The target is a tautomerase family protein from Salinigranum: MPHLRFETTATPHDRRAFTEWVTERFAEIMETGTSHVGVSLRIRDGRDLALGRAGPDEDVALVDADVRAGRTDEQRRELAVSIVERLADRWGLPEENVYLVYTEHDGRDFHLVEGALASWDETEADTGATRREE

The starting binder is a nanobody, numbered sequentially along its chain: QVQLQESGGGLVQAGGSLRLSCAASGSIILVFRFDWDRQAPGKQRELVATIRYAGITKYADSVKGRFTISRDNAKNTVYLQMNSLKPEDTAVYYCNAEVSRRGRPSEDYWGQGTQVTVSS

Predicted starting complex, target first:
């Protein structure tokens, strides 16, 4: 059950397609289902968001990815590069102006109305979600 | 510019083994996916195995348990270990890669192929 939060100064016109793409891409790379993936996108004034390497008139994106612990460095790297490429390709952001940070949490810290994640294992990865009713 | 170079093909007797390699070279951020495809004479090209950067693999039913795909991300190289080879495995084997390059959308690249011949 990740939360992927995007803030950008770019002015995208196809925002729903982007949030859907992030959901599907996360599920593919992390070997999980889509129903527990949360994605948010906030468009910010260019004066309200900064990245030290970016020039004052360049677009930037900051990305916070709150994810379940236990994924590999390779899974995180593949998703990060995929997101950078998508933002650059679809919204024209300079690739160097996208900054993503992962924060890992215990699965038990993720809650939906049907319950918290009890654990993650390869069987749950194949089915994509925690079995609340068991 | 990205180039893929296959190697490791050859002639082998049934029951034998071969190991194919394919190295991606050029200006590469990472290779998202490597595929091995094969094409026998008079047949359509078919997917044999796929591996993602994160290590997720898939195999054609006809090769499961006999073939193993692996990759070395530091070398941008994919391998196909082919065991218990059968005459029906005879084909040209092609490497395909989805490559991320700086400043460009990811694109698929193909190698020129390497011949595998399995004699009975």
């Amino acid at each position: 059950m990740p939360h992927l939060r995007f803030e950008t100064t770019a002015t995208p016109h196809d925002r729903r397609a982007f949030t859907e793409w992030v959901t599907e891409r996360f599920a593919e790379i992390m070997e999980t289902g889509t129903s527990h993936v949360g994605v948010s996108l906030r468009i910010r004034d260019g004066r309200d968001l900064a990245l030290g390497r970016a020039g004052p008139d360049e677009d930037v994106a900051l990305v916070d990815a709150d994810v379940r612990a236990g994924r590999t460095d390779e899974q995180r790297r593949e998703l990060a590069v995929s997101i950078v490429e998508r933002l650059a390709d679809r919204w024209g952001l300079p690739e160097e102006n996208v900054y993503l940070v992962y924060t890992e949490h215990d699965g038990r810290d993720f809650h939906l109305v049907e319950g918290a994640l009890a654990s993650w294992d390869e069987t749950e990865a194949d089915t994509g979600a925690t079995r609340r009713e068991e | 510019q990205v180039q893929l170079q296959e190697s490791g093909g050859g002639l082998v007797q049934a029951g034998g083994s071969l190991r194919l390699s394919c190295a991606a070279s050029g200006s590469i951020i990472l290779v998202f996916r490597f595929d091995w495809d094969r094409q026998a004479p008079g047949k359509q090209r078919e997917l044999v195995a796929t591996i993602r950067y994160a290590g997720i693999t898939k195999y054609a039913d006809s090769v499961k348990g006999r073939f193993t795909i692996s990759r070395d991300n530091a070398k941008n190289t994919v391998y196909l270990q082919m065991n218990s080879l059968k005459p029906e495995d005879t084909a040209v084997y092609y490497c395909n890669a989805e490559v991320s390059r700086r400043g460009r959308p990811s694109e698929d690249y193909w190698g020129q192929g390497t011949q595998v011949t399995v004699s009975s």

All structures and binding effects here are computed, not measured.

## Step 1: Position 100

The edit p.Ser100Thr adds a methyl group to a CDR3 serine that hydrogen-bonds to target Glu85. Once it is introduced, the binder is predicted to be neither tighter nor weaker, so the starting design remains the running best. Thr100 keeps the hydrogen bond, which may explain the tie, although some contacts elsewhere shift or disappear.

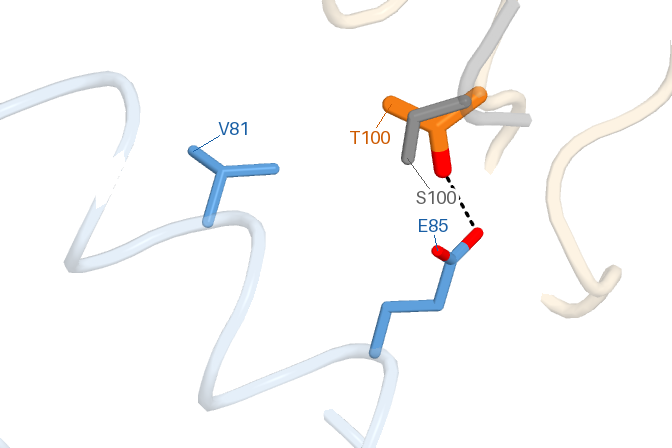
The edit p.Ser100Thr beside target Val81 and Glu85, with the old side chain gray, the new one orange and target residues blue. These views use one predicted model apiece and draw its polar contacts as dashes; the text follows the consensus of the predictions, so the two can differ.

## Step 2: Positions 53 and 56

In CDR2, p.Tyr53Leu/p.Ile56Gly replaces a tyrosine lying against target Glu74, Arg77 and Glu78, and an isoleucine touching target Ile29 and Glu31. Judged against the running best, the variant's predicted hold is far looser. No reliable binding arrangement emerges. Losing a ring and an entire side chain probably removes too much packing surface.

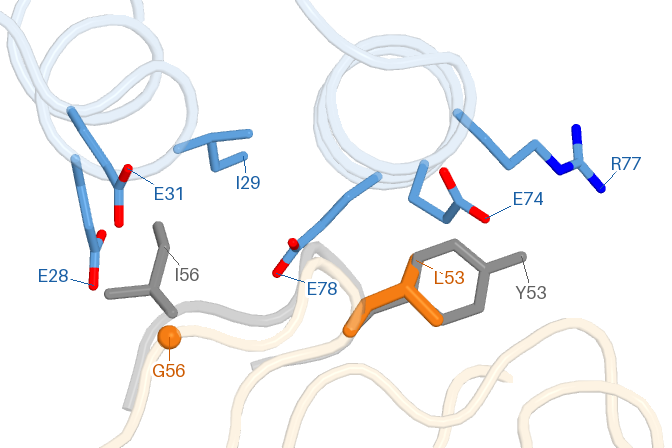
The edits p.Tyr53Leu/p.Ile56Gly among target Ile29, Glu31, Glu74, Arg77 and Glu78.

## Step 3: Positions 32 and 102

Next, p.Phe32Leu/p.Arg102Leu changes a CDR1 ring resting on target Glu78, Val81 and Ser82, and a CDR3 arginine salt-bridged to target Glu96. When both are applied, contact is expected to weaken sharply. The binder cannot be placed with confidence, and the cause could be reduced packing, lost charge or both.

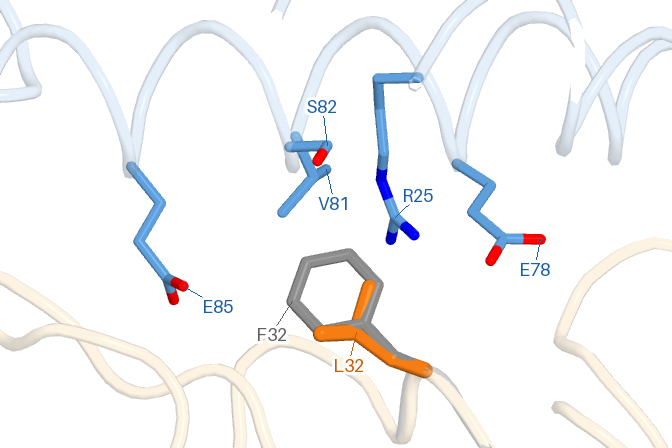
The edit p.Phe32Leu, overlaid on the earlier pose, near target Glu78, Val81 and Ser82.

## Step 4: Position 53

Alone, p.Tyr53Asn swaps the ring against target Glu74, Arg77 and Glu78 for a small amide. The nanobody becomes a far weaker binder in the prediction. Its contacts are uncertain, but asparagine probably cannot cover the hydrocarbon stems of these charged residues as a ring does.

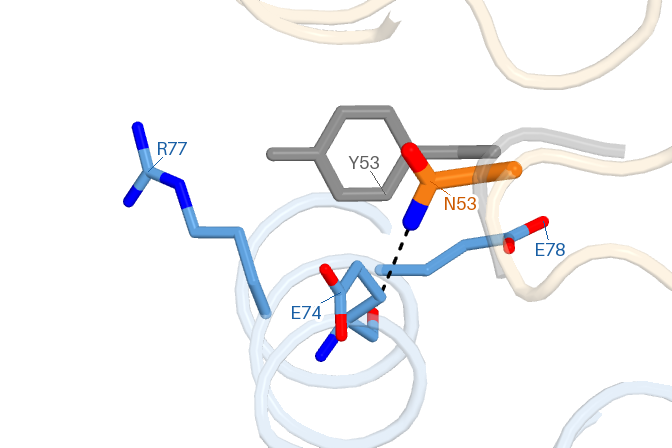
The edit p.Tyr53Asn beside target Glu74, Arg77 and Glu78.

## Step 5: Position 103

The edit p.Gly103Asn gives a side chain to a CDR3 residue that makes a backbone hydrogen bond with target Glu95. Against the running best, the computed hold is firmer, and the edit is carried forward. Asn103 makes the same bond, so the contacts do not explain the gain. Replacing flexible glycine may steady the loop.

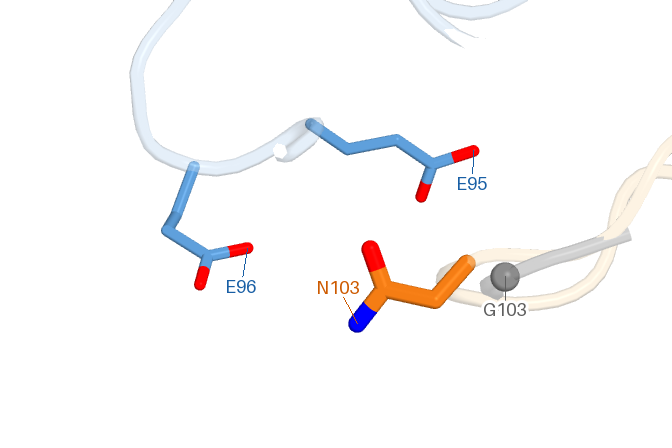
The edit p.Gly103Asn beside target Glu95 and Glu96.

## Step 6: Positions 52 and 101

The pair p.Arg52Gln/p.Arg101Tyr removes two positive charges. Binder Arg52 forms salt bridges with target Glu28 and Glu78, close to the like charge of target Arg25, while binder Arg101 only grazes target Glu95. With both applied, contact is predicted to weaken greatly. No dependable pose results. Lost attraction to this acidic surface plausibly outweighs any relief from repulsion, though neither edit is isolated.

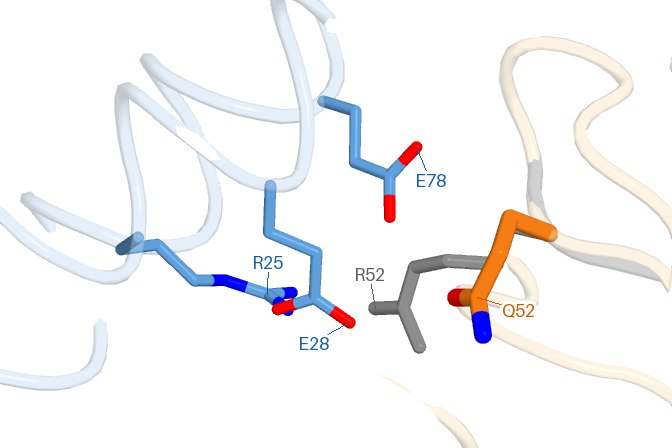
The edit p.Arg52Gln, overlaid on the earlier pose, near target Arg25, Glu28 and Glu78.

## Step 7: Position 30

In CDR1, p.Leu30Trp enlarges a residue nestled against target Val81. Once it is introduced, the modelled binder becomes much weaker. Its placement is unresolved; perhaps the bulky, rigid indole does not fit where leucine does.

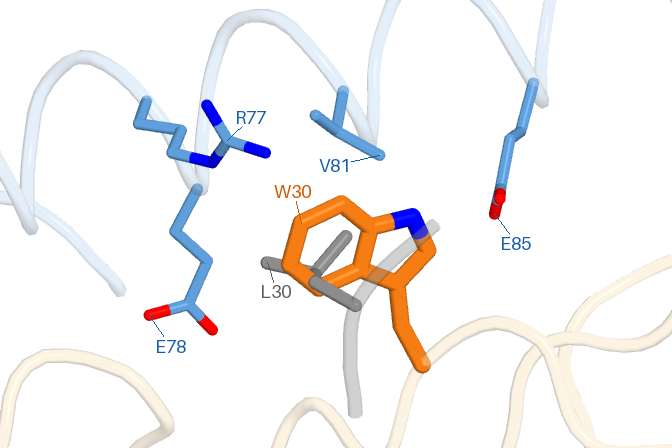
The edit p.Leu30Trp beside target Arg77, Glu78, Val81 and Glu85.

## Step 8: Position 32

The edit p.Phe32Met puts a flexible chain in place of the ring covering target Glu78, Val81 and Ser82. Judged against the running best, the predicted hold is far looser. No trustworthy contacts can be read. Both methionine and the earlier leucine are hydrophobic, which suggests that the ring's size and flat shape matter too.

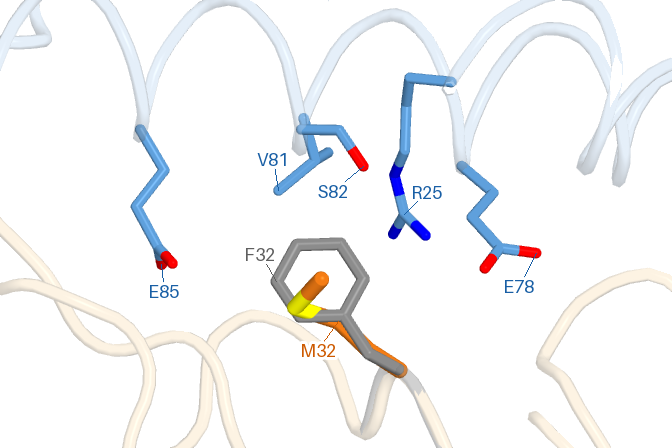
The edit p.Phe32Met, overlaid on the earlier pose, near target Glu78, Val81 and Ser82.

## Step 9: Position 102

In the running best, Arg102 only brushes target Glu95 and Glu96, and p.Arg102Gly removes its side chain. When this is applied, contact is expected to weaken severely. The pose is uncertain, and such light contacts do not explain so large a loss. Arginine may supply longer-range attraction, or glycine may loosen the loop.

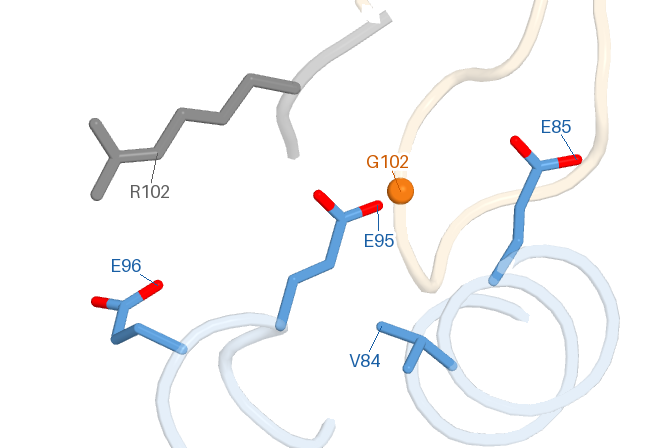
The edit p.Arg102Gly, overlaid on the earlier pose, near target Glu85, Glu95 and Glu96.

## Step 10: Positions 29 and 53

The pair p.Ile29Tyr/p.Tyr53Asp alters the binder's Ile29, which touches target Val81, and its ring against target Glu74, Arg77 and Glu78. The result is predicted to be a far weaker binder. It has no well-defined pose. Aspartate probably sacrifices packing and repels the glutamates, although added bulk at position 29 may contribute.

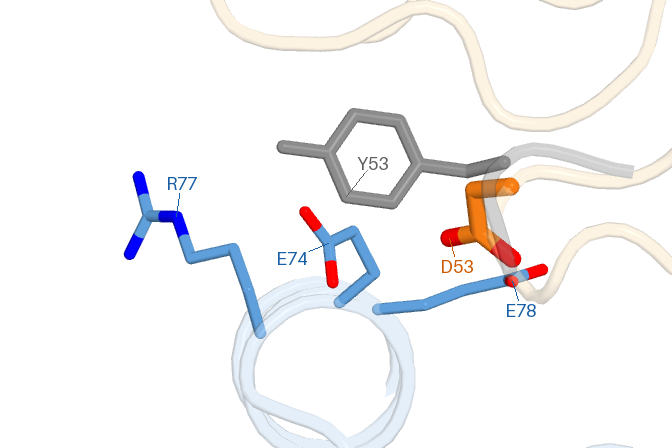
The edit p.Tyr53Asp, overlaid on the earlier pose, near target Glu74, Arg77 and Glu78.

## Step 11: Positions 53 and 56

With p.Tyr53Ser/p.Ile56Ala, the side chain against target Glu74, Arg77 and Glu78 shrinks, as does the one against target Ile29 and Glu31. Compared with the running best, the computed hold is looser. Ser53 hydrogen-bonds to target Glu78, while Ala56 scarcely reaches target Glu31. Binder Ile29 gains a backbone hydrogen bond to target Arg77, and binder Leu30 now meets target Glu78. These additions apparently cannot repay the lost packing.

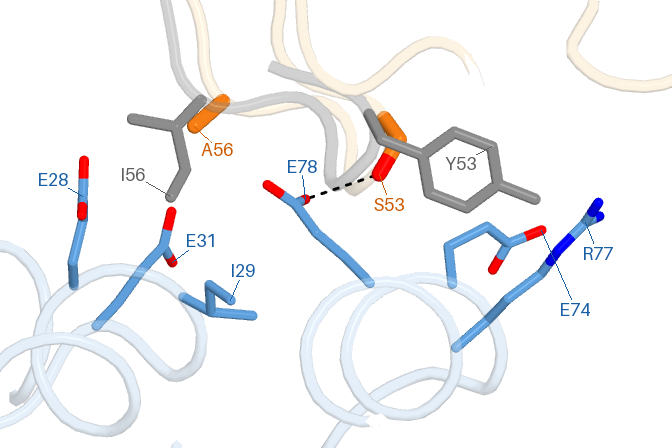
The edits p.Tyr53Ser/p.Ile56Ala among target Ile29, Glu31, Glu74, Arg77 and Glu78.

## Step 12: Positions 53 and 100

The pair p.Tyr53Phe/p.Ser100Arg takes the hydroxyl off the ring against target Glu74, Arg77 and Glu78, and replaces the serine hydrogen-bonded to target Glu85. When both are applied, contact is predicted to strengthen, and this becomes the running best.

Phe53 retains the ring's contacts. Arg100 lies along target Glu85 and forms salt bridges with Glu85, Asp89 and Glu95, while binder Ile29 loses its packing against target Val81. Matching this acidic cluster with a positive charge is a plausible source of the gain, but the two edits' effects cannot be separated.

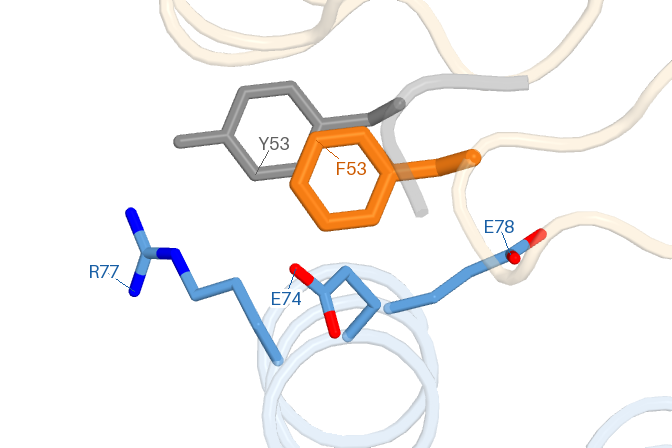
The edit p.Tyr53Phe beside target Glu74, Arg77 and Glu78.

## Step 13: Position 100

The edit p.Arg100Lys changes the positive group bridging to target Glu85, Asp89 and Glu95. Once it is introduced, the modelled binder becomes tighter, and lysine is kept. Lys100 still rests on Glu85 but keeps only the Glu95 salt bridge, and binder Phe32 loses packing against Glu85. The contacts do not account for the improvement, though lysine's smaller tip may fit more easily.

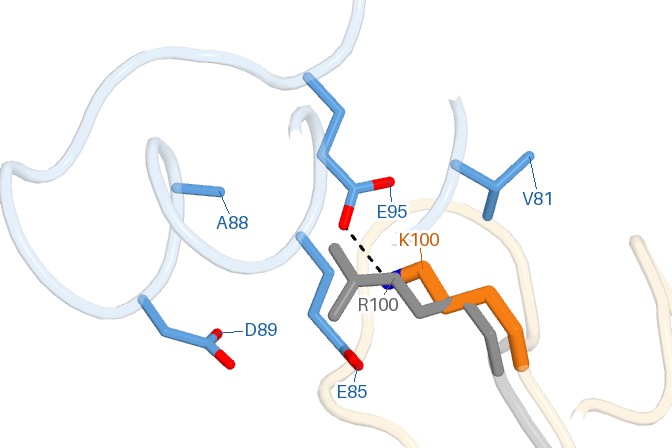
The edit p.Arg100Lys beside target Glu85, Asp89 and Glu95.

## Step 14: Position 104

In CDR3, p.Arg104Lys changes a residue that only skims target Glu85 and Glu95. The predicted hold is neither firmer nor looser, so the running best keeps arginine. Lys104 is just as peripheral and carries the same charge, which probably explains the tie.

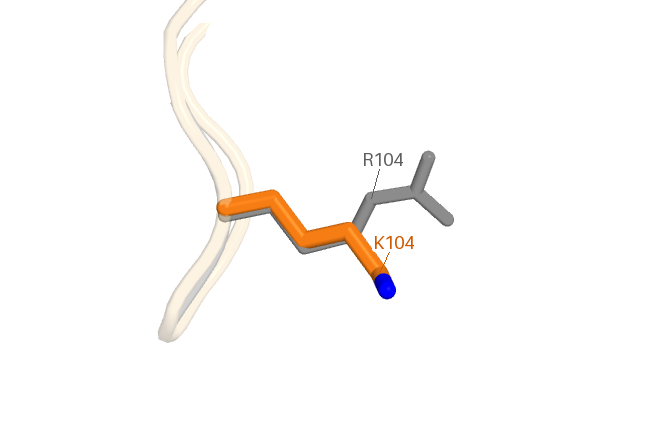
The edit p.Arg104Lys, with no target residue close enough to draw.

## Step 15: Positions 53 and 102

The pair p.Phe53Tyr/p.Arg102Leu restores the hydroxyl on the ring against target Glu74, Arg77 and Glu78, and replaces an arginine just reaching target Glu95. When it is applied, contact is expected to weaken greatly, and neither edit is kept. No reliable pose emerges. Since earlier designs accommodate Tyr53, losing Arg102 is the likelier cause, although this step does not isolate it.

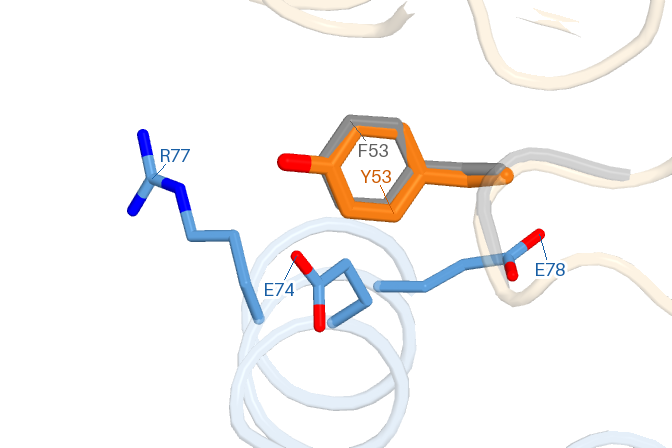
The edit p.Phe53Tyr, overlaid on the earlier pose, near target Glu74, Arg77 and Glu78.

## What the predictions favor

The overall best design comes from step 13. It carries p.Tyr53Phe/p.Ser100Lys/p.Gly103Asn and is predicted to bind far better than the start, with a confidently modelled interface.

Its sequence is: QVQLQESGGGLVQAGGSLRLSCAASGSIILVFRFDWDRQAPGKQRELVATIRFAGITKYADSVKGRFTISRDNAKNTVYLQMNSLKPEDTAVYYCNAEVKRRNRPSEDYWGQGTQVTVSS

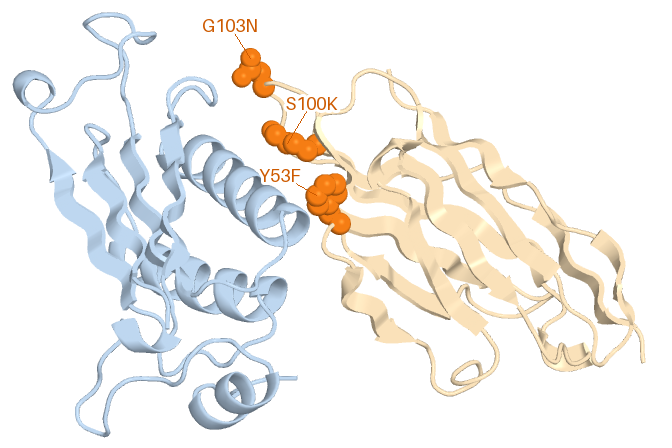
The final complex, with the target pale blue, the binder pale orange and side chains that differ from the start as orange spheres.

The target site is mostly helical and strongly acidic, and the predictions favor aromatic packing combined with positive charge. They prefer phenylalanine at binder position 32, over target Glu78, Val81 and Ser82, and phenylalanine or tyrosine at 53, over target Glu74, Arg77 and Glu78. Medium-sized aliphatic side chains flank these rings: Leu30 on target Val81, and Ile56 on target Ile29 and Glu31.

The favored charges are binder Arg52, paired with target Glu78, and lysine in preference to arginine at 100, paired with target Glu95. Binder Arg102 also appears important despite its slight contact. Backbone hydrogen bonds join binder Ala54, Asn103 and Ser106 to target Glu78, Glu95 and Glu85 respectively, with asparagine preferred to glycine at 103.

The predictions argue against giving up either binder ring, putting tryptophan at 30 or removing Arg102. Shrinking Ile56 and neutralizing Arg52 also look unfavorable, though that evidence comes only from paired edits.